Side-chain replacements in a nanobody designed against a cell surface hydrolase

The target was a cell surface hydrolase from Lactobacillales: MAQAAKRAGVTKTIVEADVSENGKVTFHGIVKKDDINPIILVNYRNNRDGNEAKLTRYSKNVMLGLKKRYGISEVNLVGHSMGNMSIMYYIINEADNLRLPQVVKVVDIAGHFNGIKGMNEPANVQLNKDGTPTKKSATYQSLERIRQVKNLDKIQFLNLYGDINNQSDGRVSNTSSQSLRSLVSEKAKSYREVKFTGKKAQHSQLHENSQVDRVLIEFLWKK

The starting nanobody, numbered sequentially along its chain, was: QVQLVETGGGLVQPGGSLRLSCTASGFDFDEYSMNWVRQAPGKGLEWLSSISSYRGYTTYADSVKGRFTISRDNAKNTLYLQMNSLQPDDTAVYFCARSDFTPAGVMFKYWGQGTQVTVSS

The predicted pose of the binder on its target:
């Protein structure tokens, strides 16, 4: 994604932010004040197990660092798979915090908002007409608080998910990814979802899919 | 050694009230979202309520909204469930469970042994 944006000329600057297990943020690279559309690649060292406080603290520390170090007042957030959970809990817990950059746009790729089949997604789940899952996982239940976020109405959402001809991306059911609509669309500034098909719609390959990159770049930087 | 111990169950008449407690040890209680889950005789697990670690946000299943109140006291490492207007279908073993954030999302990795609540005349 970041390299595709650089090749398309929308940015010259990619900076990495490493978040340690204790929440310390280290930035690798420099964002200059006149840089156009810098991309911050965030790497969370604790990517297996955690708790809500740690997850929120990790993302909050990155956002504080961006504001304090680079004067950044607005951000767009892009997540893939588990990265979507960091984004959603950041919004739930900190999007109304005026000391932090304003979240403007969110792209969720291969999100598992009602869990993962064979792990924590309930069996035989479908979507009701309003988009809620017929059986809610612990994940979906924990995310329902997002509707209480005042600044949600300032955030535009793009939901990107894959279907390898079995109503899943091979790991995440389409029902689980589509559950984002019932969480955010009534209050969000806008909500759009795009399904991708074929072999490159597989969970891990969505990260390297050129059709995904094109839609994502147009959403983030061309509108 | 993560431990969760529920207390406060018992026999109560319909319309009655009961307060459950869950005492936690072996982890930083204030860093985890906590949950109440019940299992009625012959039934599966039913999630009832969660309280977040961050700012204490609460959520409830529709079946208990307005009757049950979840709370926590981080200084005492204790989770509570106040249950009002109890009915016979509230008869179940009640468990507290810790939310863990994993690559798959939220999972309940650690559970207490449960406390029996019986609502009967």
């Amino acid at each position: 994604m970041a390299q595709a944006a650089k090749r398309a000329g929308v940015t010259k600057t990619i900076v990495e932010a490493d978040v340690s297990e204790n929440g310390k943020v280290t930035f690798h690279g420099i964002v200059k004040k006149d840089d156009i559309n810098p991309i911050i690649l965030v790497n969370y060292r604790n990517n297996r197990d955690g708790n809500e406080a740690k997850l929120t603290r990790y993302s909050k520390n990155v956002m504080l660092g961006l504001k304090k170090r680079y004067g950044i007042s607005e951000v767009n957030l892009v997540g893939h798979s588990m990265g979507n959970m960091s984004i959603m809990y950041y919004i739930i817990n900190e999007a109304d915090n005026l000391r932090l950059p304003q979240v403007v746009k969110v792209v969720d790729i291969a999100g598992h908002f009602n869990g993962i089949k064979g792990m924590n997604e309930p069996a035989n789940v479908q979507l009701n007409k309003d988009g809620t899952p017929t059986k809610k996982s612990a994940t979906y239940q924990s995310l329902e608080r997002i509707r209480q976020v005042k600044n949600l109405d300032k955030i535009q959402f793009l939901n990107l998910y894959g279907d390898i001809n079995n109503q899943s991306d091979g790991r995440v059911s389409n029902t689980s990814s589509q559950s984002l609509r019932s969480l955010v669309s009534e209050k969000a500034k806008s909500y759009r979802e795009v399904k991708f098909t074929g072999k490159k719609a597989q969970h891990s390959q969505l990260h390297e899919n050129s059709q995904v990159d094109r839609v994502l770049i147009e959403f983030l930087w061309k509108k | 050694q993560v431990q969760l111990v529920e207390t406060g169950g018992g026999l109560v008449q319909p319309g009655g009230s009961l307060r459950l407690s869950c005492t936690a040890s072996g982890f930083d209680f204030d860093e985890y979202s906590m949950n109440w889950v019940r299992q009625a005789p012959g039934k599966g697990l039913e999630w009832l309520s969660s309280i977040s670690s961050y700012r204490g946000y609460t959520t409830y299943a529709d079946s208990v909204k307005g009757r049950f109140t979840i709370s926590r006291d981080n200084a005492k490492n204790t989770l509570y469930l106040q249950m009002n207007s109890l009915q016979p279908d509230d008869t179940a073993v009640y468990f507290c469970a810790r939310s863990d954030f994993t690559p798959a999302g939220v999972m309940f990795k650690y559970w207490g042994q449960g406390t029996q609540v019986t609502v009967s005349s």

All structures and outcomes here were computed, not measured, and real binding may differ.

The first mutant, Pro103→Ala in CDR3, scored level with the starting design. Alanine kept the backbone hydrogen bond to target His112 but gave up proline's packing against Arg48 and Met82, suggesting that the ring added little. The starting design remained the template, the best design so far and the basis of each new mutant.

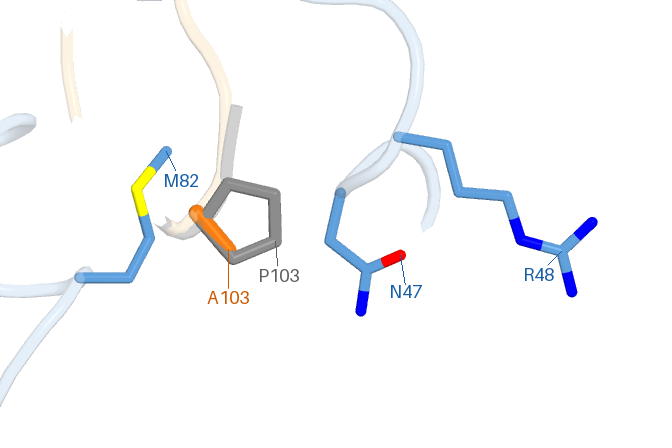
Pro103→Ala is shown near target Arg48 and Met82, with the old side chain gray, the new one orange and target residues blue. In every panel, a dashed line is a polar contact in that particular model; a bond that most other predictions lack is treated as absent in the text.

Tyr57→Phe in CDR2 was predicted to be tolerated, with no gain, and the template stayed. Both rings lay against target Arg145, so the tyrosine hydroxyl appeared dispensable.

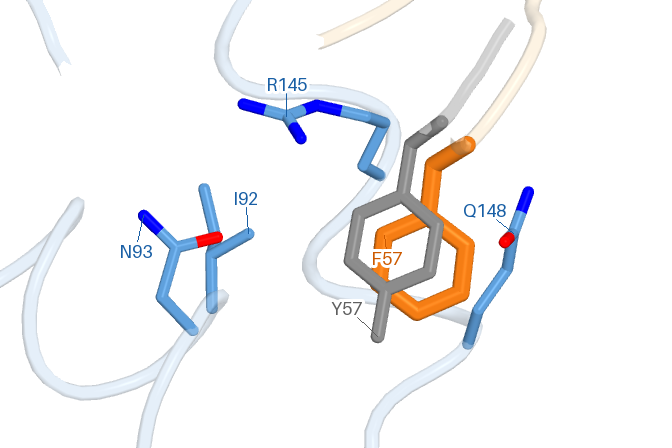
Tyr57→Phe is shown beside target Ile92, Arg145 and Gln148.

Phe101→Ser with Lys109→Gln, both in CDR3, sharply decreased predicted affinity. Phe101 had nestled among target Gly50, Asn51, Glu52, Leu55 and Tyr89, while Lys109 had formed a salt bridge with target Asp49. The model could not place the mutant reliably. Small, polar serine probably filled phenylalanine's space poorly, although either replacement could have been responsible.

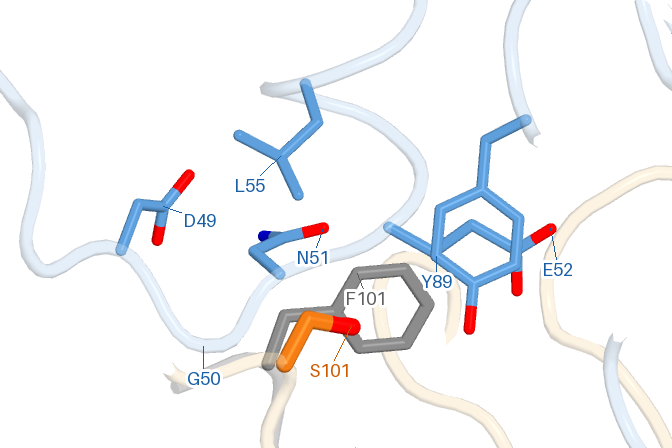
Phe101→Ser is shown among target Gly50, Glu52, Leu55 and Tyr89.

With Gly105→Arg in CDR3, the nanobody was far less likely to bind, by the model. Glycine had only grazed target His112, Asn120 and Thr139, and the mutant had no dependable binding geometry. A long, charged side chain may not have fitted where the loop ran so close to the target.

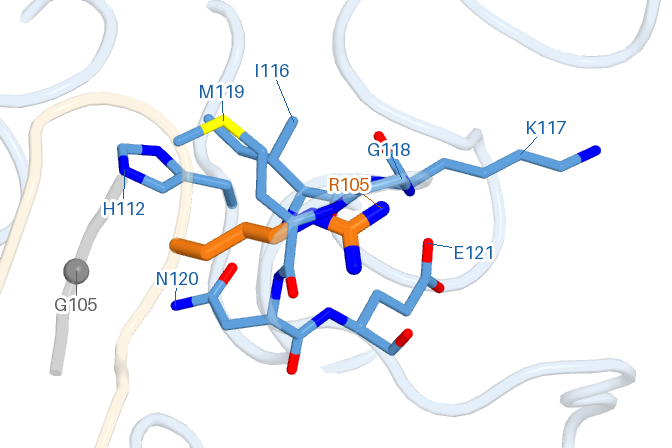
Gly105→Arg is overlaid on the template's pose near target His112, Met119 and Asn120.

Tyr54→His in CDR2 increased predicted affinity and became the template. Tyrosine had packed against target Asn93 and hydrogen-bonded to Glu94; the smaller histidine kept the packing and bonded instead to the Asn93 backbone. Elsewhere, binder Glu31 and Ser33 gained backbone hydrogen bonds with target Ala53 and Glu52, respectively, and binder Asp100 met target Gly50, so the benefit may have been distributed. Binder Val106 lost its bond to target Asn120, and binder Lys109 lost its salt bridge, which therefore seemed inessential.

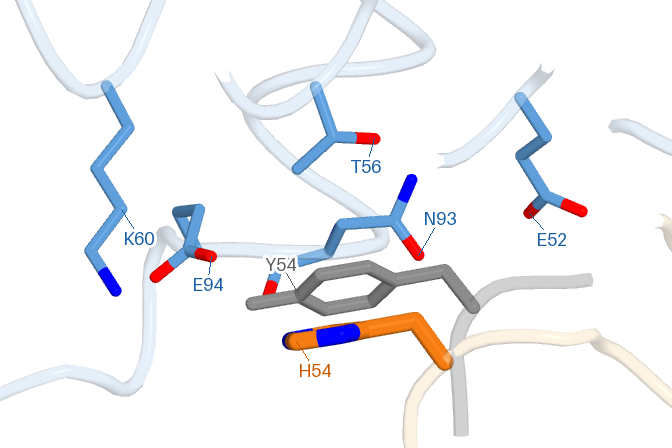
Tyr54→His is shown beside target Asn93 and Glu94.

Ser99→His in CDR3 was predicted to be very damaging. Serine had made only glancing contact with target Gly50, and the mutant gave no trustworthy complex. The contacts did not explain the loss, though a bulky ring might have disturbed the loop's shape.

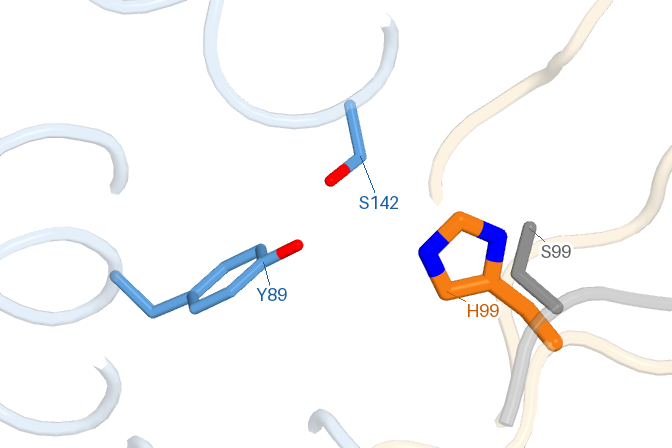
Ser99→His is shown with target Tyr89 and Ser142.

Arg55→Phe in CDR2 scored below the template. Either side chain merely brushed target Asn93, and the mutant even gained a hydrogen bond from binder Ser33 to target Arg145 and packing between binder Tyr57 and target Gln148. These contacts left the decline unexplained.

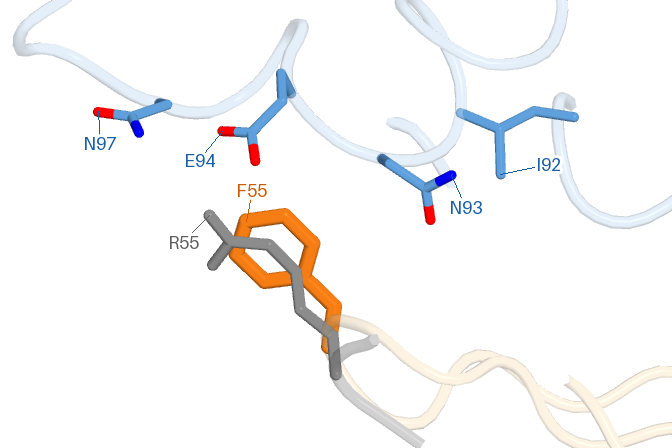
Arg55→Phe is shown near target Asn93, Glu94 and Asn97.

The CDR3 pair Gly105→Ser and Val106→Ile was predicted to bind much worse. Valine had rested against target Tyr89, Ala138, Thr139 and Ser142, with a backbone hydrogen bond to Thr139, while glycine skimmed the adjoining surface. The mutant's placement was uncertain. Both replacements added bulk, which suggested crowding without showing which mattered.

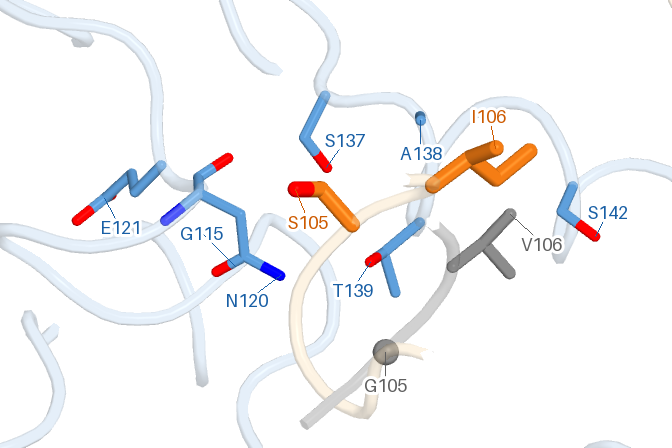
Gly105→Ser and Val106→Ile are overlaid on the template's pose near target Asn120, Ala138 and Thr139.

Thr59→Asp in CDR2 with Val106→Asn in CDR3 scored far below the template. Threonine had leaned on target Arg145, and no reliable complex emerged to show whether aspartate could pair with that charge. Asparagine put a polar amide where valine had supplied nonpolar packing, a plausible cost that was not tested alone.

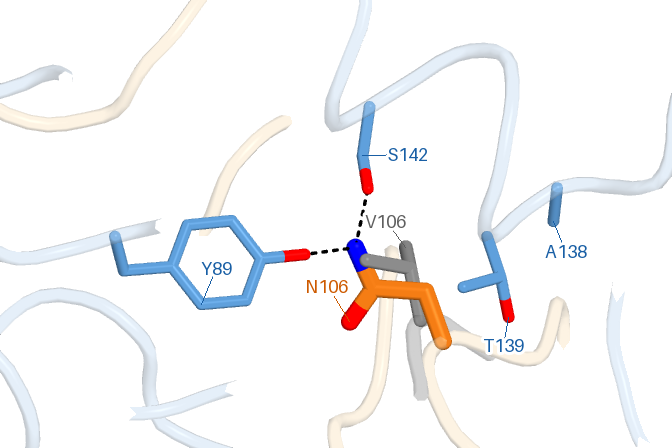
Val106→Asn is shown among target Tyr89, Ala138, Thr139 and Ser142.

Glu31→Val in CDR1 greatly decreased predicted affinity. Glutamate had hydrogen-bonded to target Asn51, packed against Asn51 and Ala53, and shared a backbone bond with Ala53. The model found no convincing arrangement for the mutant. Valine's side chain cannot hydrogen-bond, and its branching may also have strained the backbone contact.

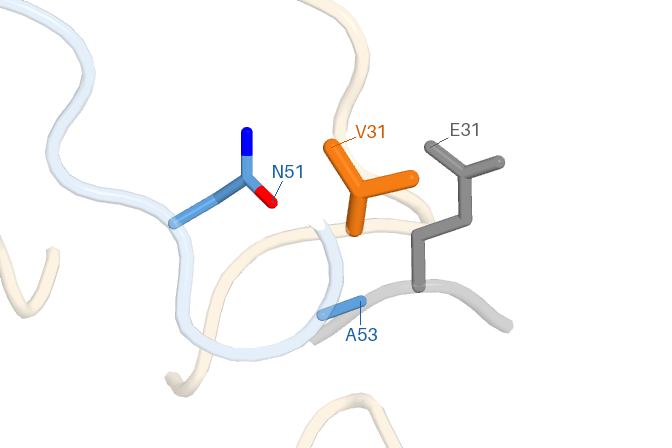
Glu31→Val is shown beside target Asn51 and Ala53.

Asp100→Thr in CDR3 made binding much less likely, by the model. Aspartate had packed only against target Gly50, too little to explain why the mutant could not be placed with confidence. It may have helped shape the loop so that binder residue 101 could make its backbone bond.

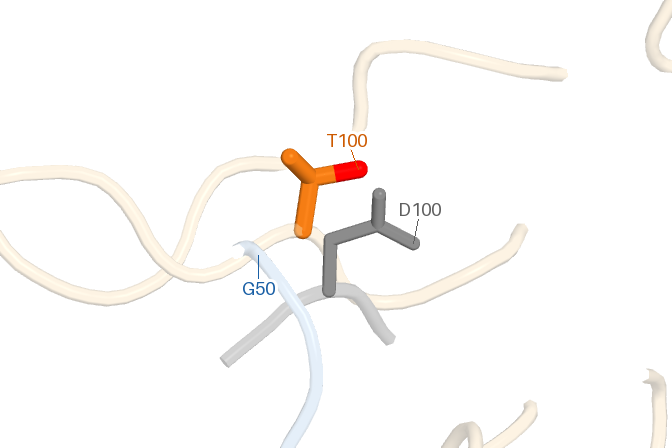
Asp100→Thr is shown next to target Gly50.

Gly105→Tyr was predicted to bind far worse. In the template, this glycine lay just within reach of target Met85, Tyr89, His112, Asn120 and Thr139; with tyrosine, no credible complex formed. As with arginine and the serine-containing pair, lack of room was a likely cause, though the loop may also have needed glycine's backbone flexibility.

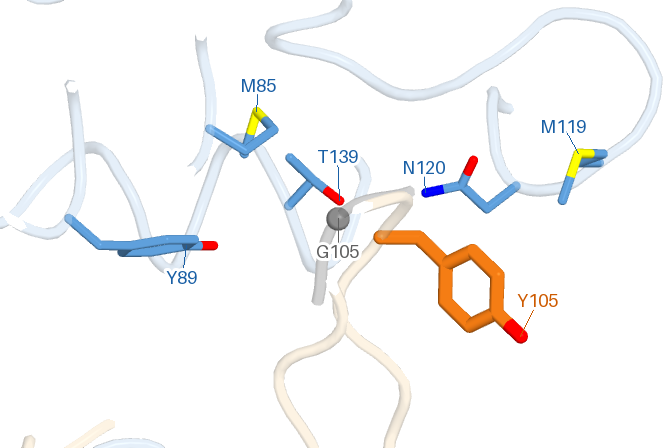
Gly105→Tyr is shown among target Met85, Tyr89, Asn120 and Thr139.

Tyr32→Thr in CDR1 with Val106→Glu in CDR3 was predicted to be severely damaging. Tyrosine had covered target Asn51, and valine had sat against target Tyr89, Ala138, Thr139 and Ser142. The mutant's position was unresolved. Losing the ring, burying a charge in valine's place, or both could have accounted for the drop.

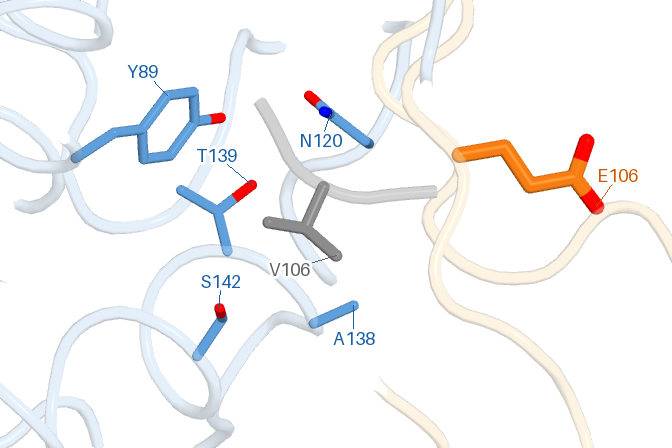
Val106→Glu is overlaid on the template's pose near target Tyr89, Ala138 and Thr139.

Tyr57→Met in CDR2 with Phe101→Ile in CDR3 was predicted to bind better, and both joined His54 in the template. Where tyrosine had packed only against target Arg145, flexible methionine also reached Ile92 and Gln148. Isoleucine kept the backbone bond to target Gly50 and the packing with Glu52 and Tyr89, and regained contact with Leu55. Binder Ser33 gained a hydrogen bond to target Arg145, while binder Ser53 lost one to target Glu52 and binder Val106 drew away from target Tyr89 and Ser142. Better nonpolar fit was a reasonable explanation, but neither replacement could be credited alone.

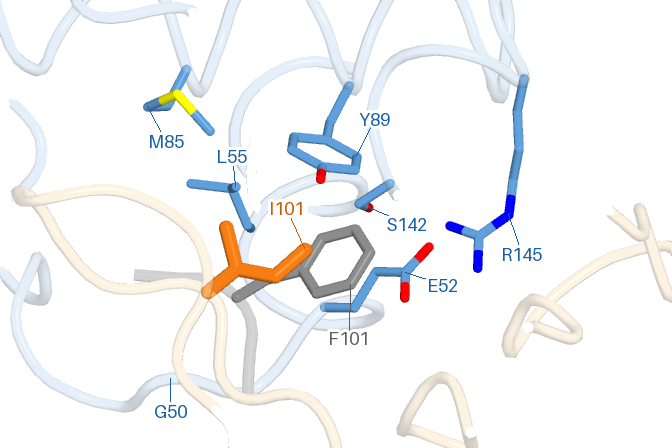
Phe101→Ile is shown among target Gly50, Glu52, Leu55 and Tyr89.

Ser50→Phe in CDR2 with Ile101→Tyr in CDR3 decreased predicted affinity. Serine had lacked a steady partner, whereas phenylalanine reached target Ser142 and Arg145. Tyrosine added target Asn51 and Met85 but lost Glu52, and binder Ala104 gained target Ile116. However, binder Ser33 lost its backbone bond to target Glu52 and its bond to Arg145. The rings may have bought extra packing at the expense of polar contacts.

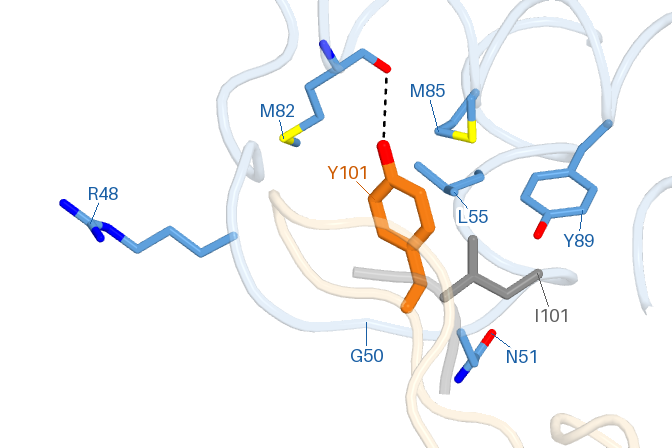
Ile101→Tyr is shown among target Asn51, Leu55, Met85 and Tyr89.

Ser53→Pro in CDR2 was predicted to be advantageous and was kept. Serine had scarcely reached target Glu52 and Ala53, whereas proline packed against Glu52. Binder Glu31 gained a salt bridge with target Arg57, although binder Ser33 lost its backbone bond to target Glu52. Proline's ring may have both added contact and stiffened the loop in a suitable shape.

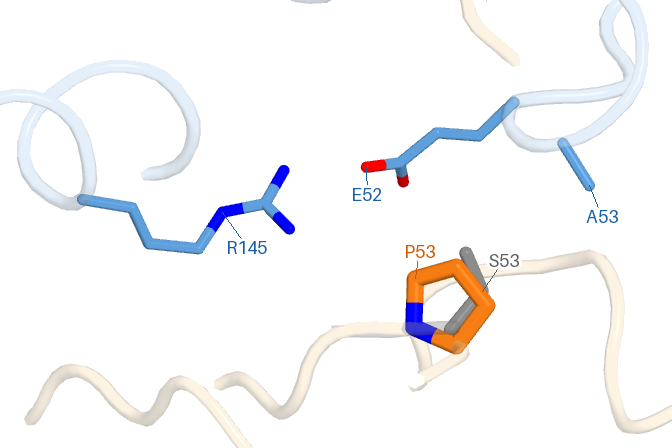
Ser53→Pro is shown near target Glu52, Ala53 and Arg145.

The best design overall carried Ser53→Pro, Tyr54→His, Tyr57→Met and Phe101→Ile. It scored far above the start, and its interface was predicted with moderate confidence.

Its sequence was: QVQLVETGGGLVQPGGSLRLSCTASGFDFDEYSMNWVRQAPGKGLEWLSSISPHRGMTTYADSVKGRFTISRDNAKNTLYLQMNSLQPDDTAVYFCARSDITPAGVMFKYWGQGTQVTVSS

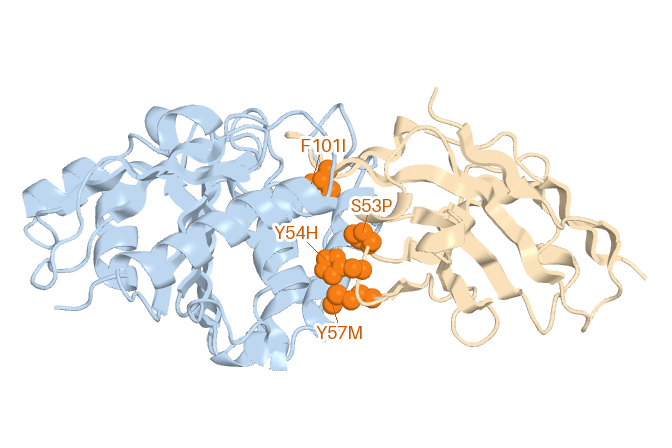
The final complex is shown with the target pale blue, the binder pale orange and the side chains that differ from the start as orange spheres.

Against this target, the predictions favored a close-fitting CDR3. That meant a nonpolar residue such as isoleucine at binder position 101, facing target Leu55 and Tyr89, with glycine at 105 and valine at 106. Backbone hydrogen bonds tied this loop to target Gly50, His112, Asn120 and Thr139, and binder position 103 accepted proline or alanine. In CDR2, the model preferred Pro53 against target Glu52, His54 against target Asn93, and Met57 across target Ile92, Arg145 and Gln148. In CDR1, it favored polar contacts, from Glu31 to target Asn51 and Arg57 and from Ser33 to target Glu52 and Arg145.

The predictions argued against adding bulk at binder positions 99 or 105, making 31 or 55 hydrophobic, exchanging Asp100 for threonine, or placing aromatic rings at 50 and 101 together. Every mutant that altered Val106 also scored poorly, although the preferences at 101 and 106, like that for Met57, rested on paired replacements and were less certain.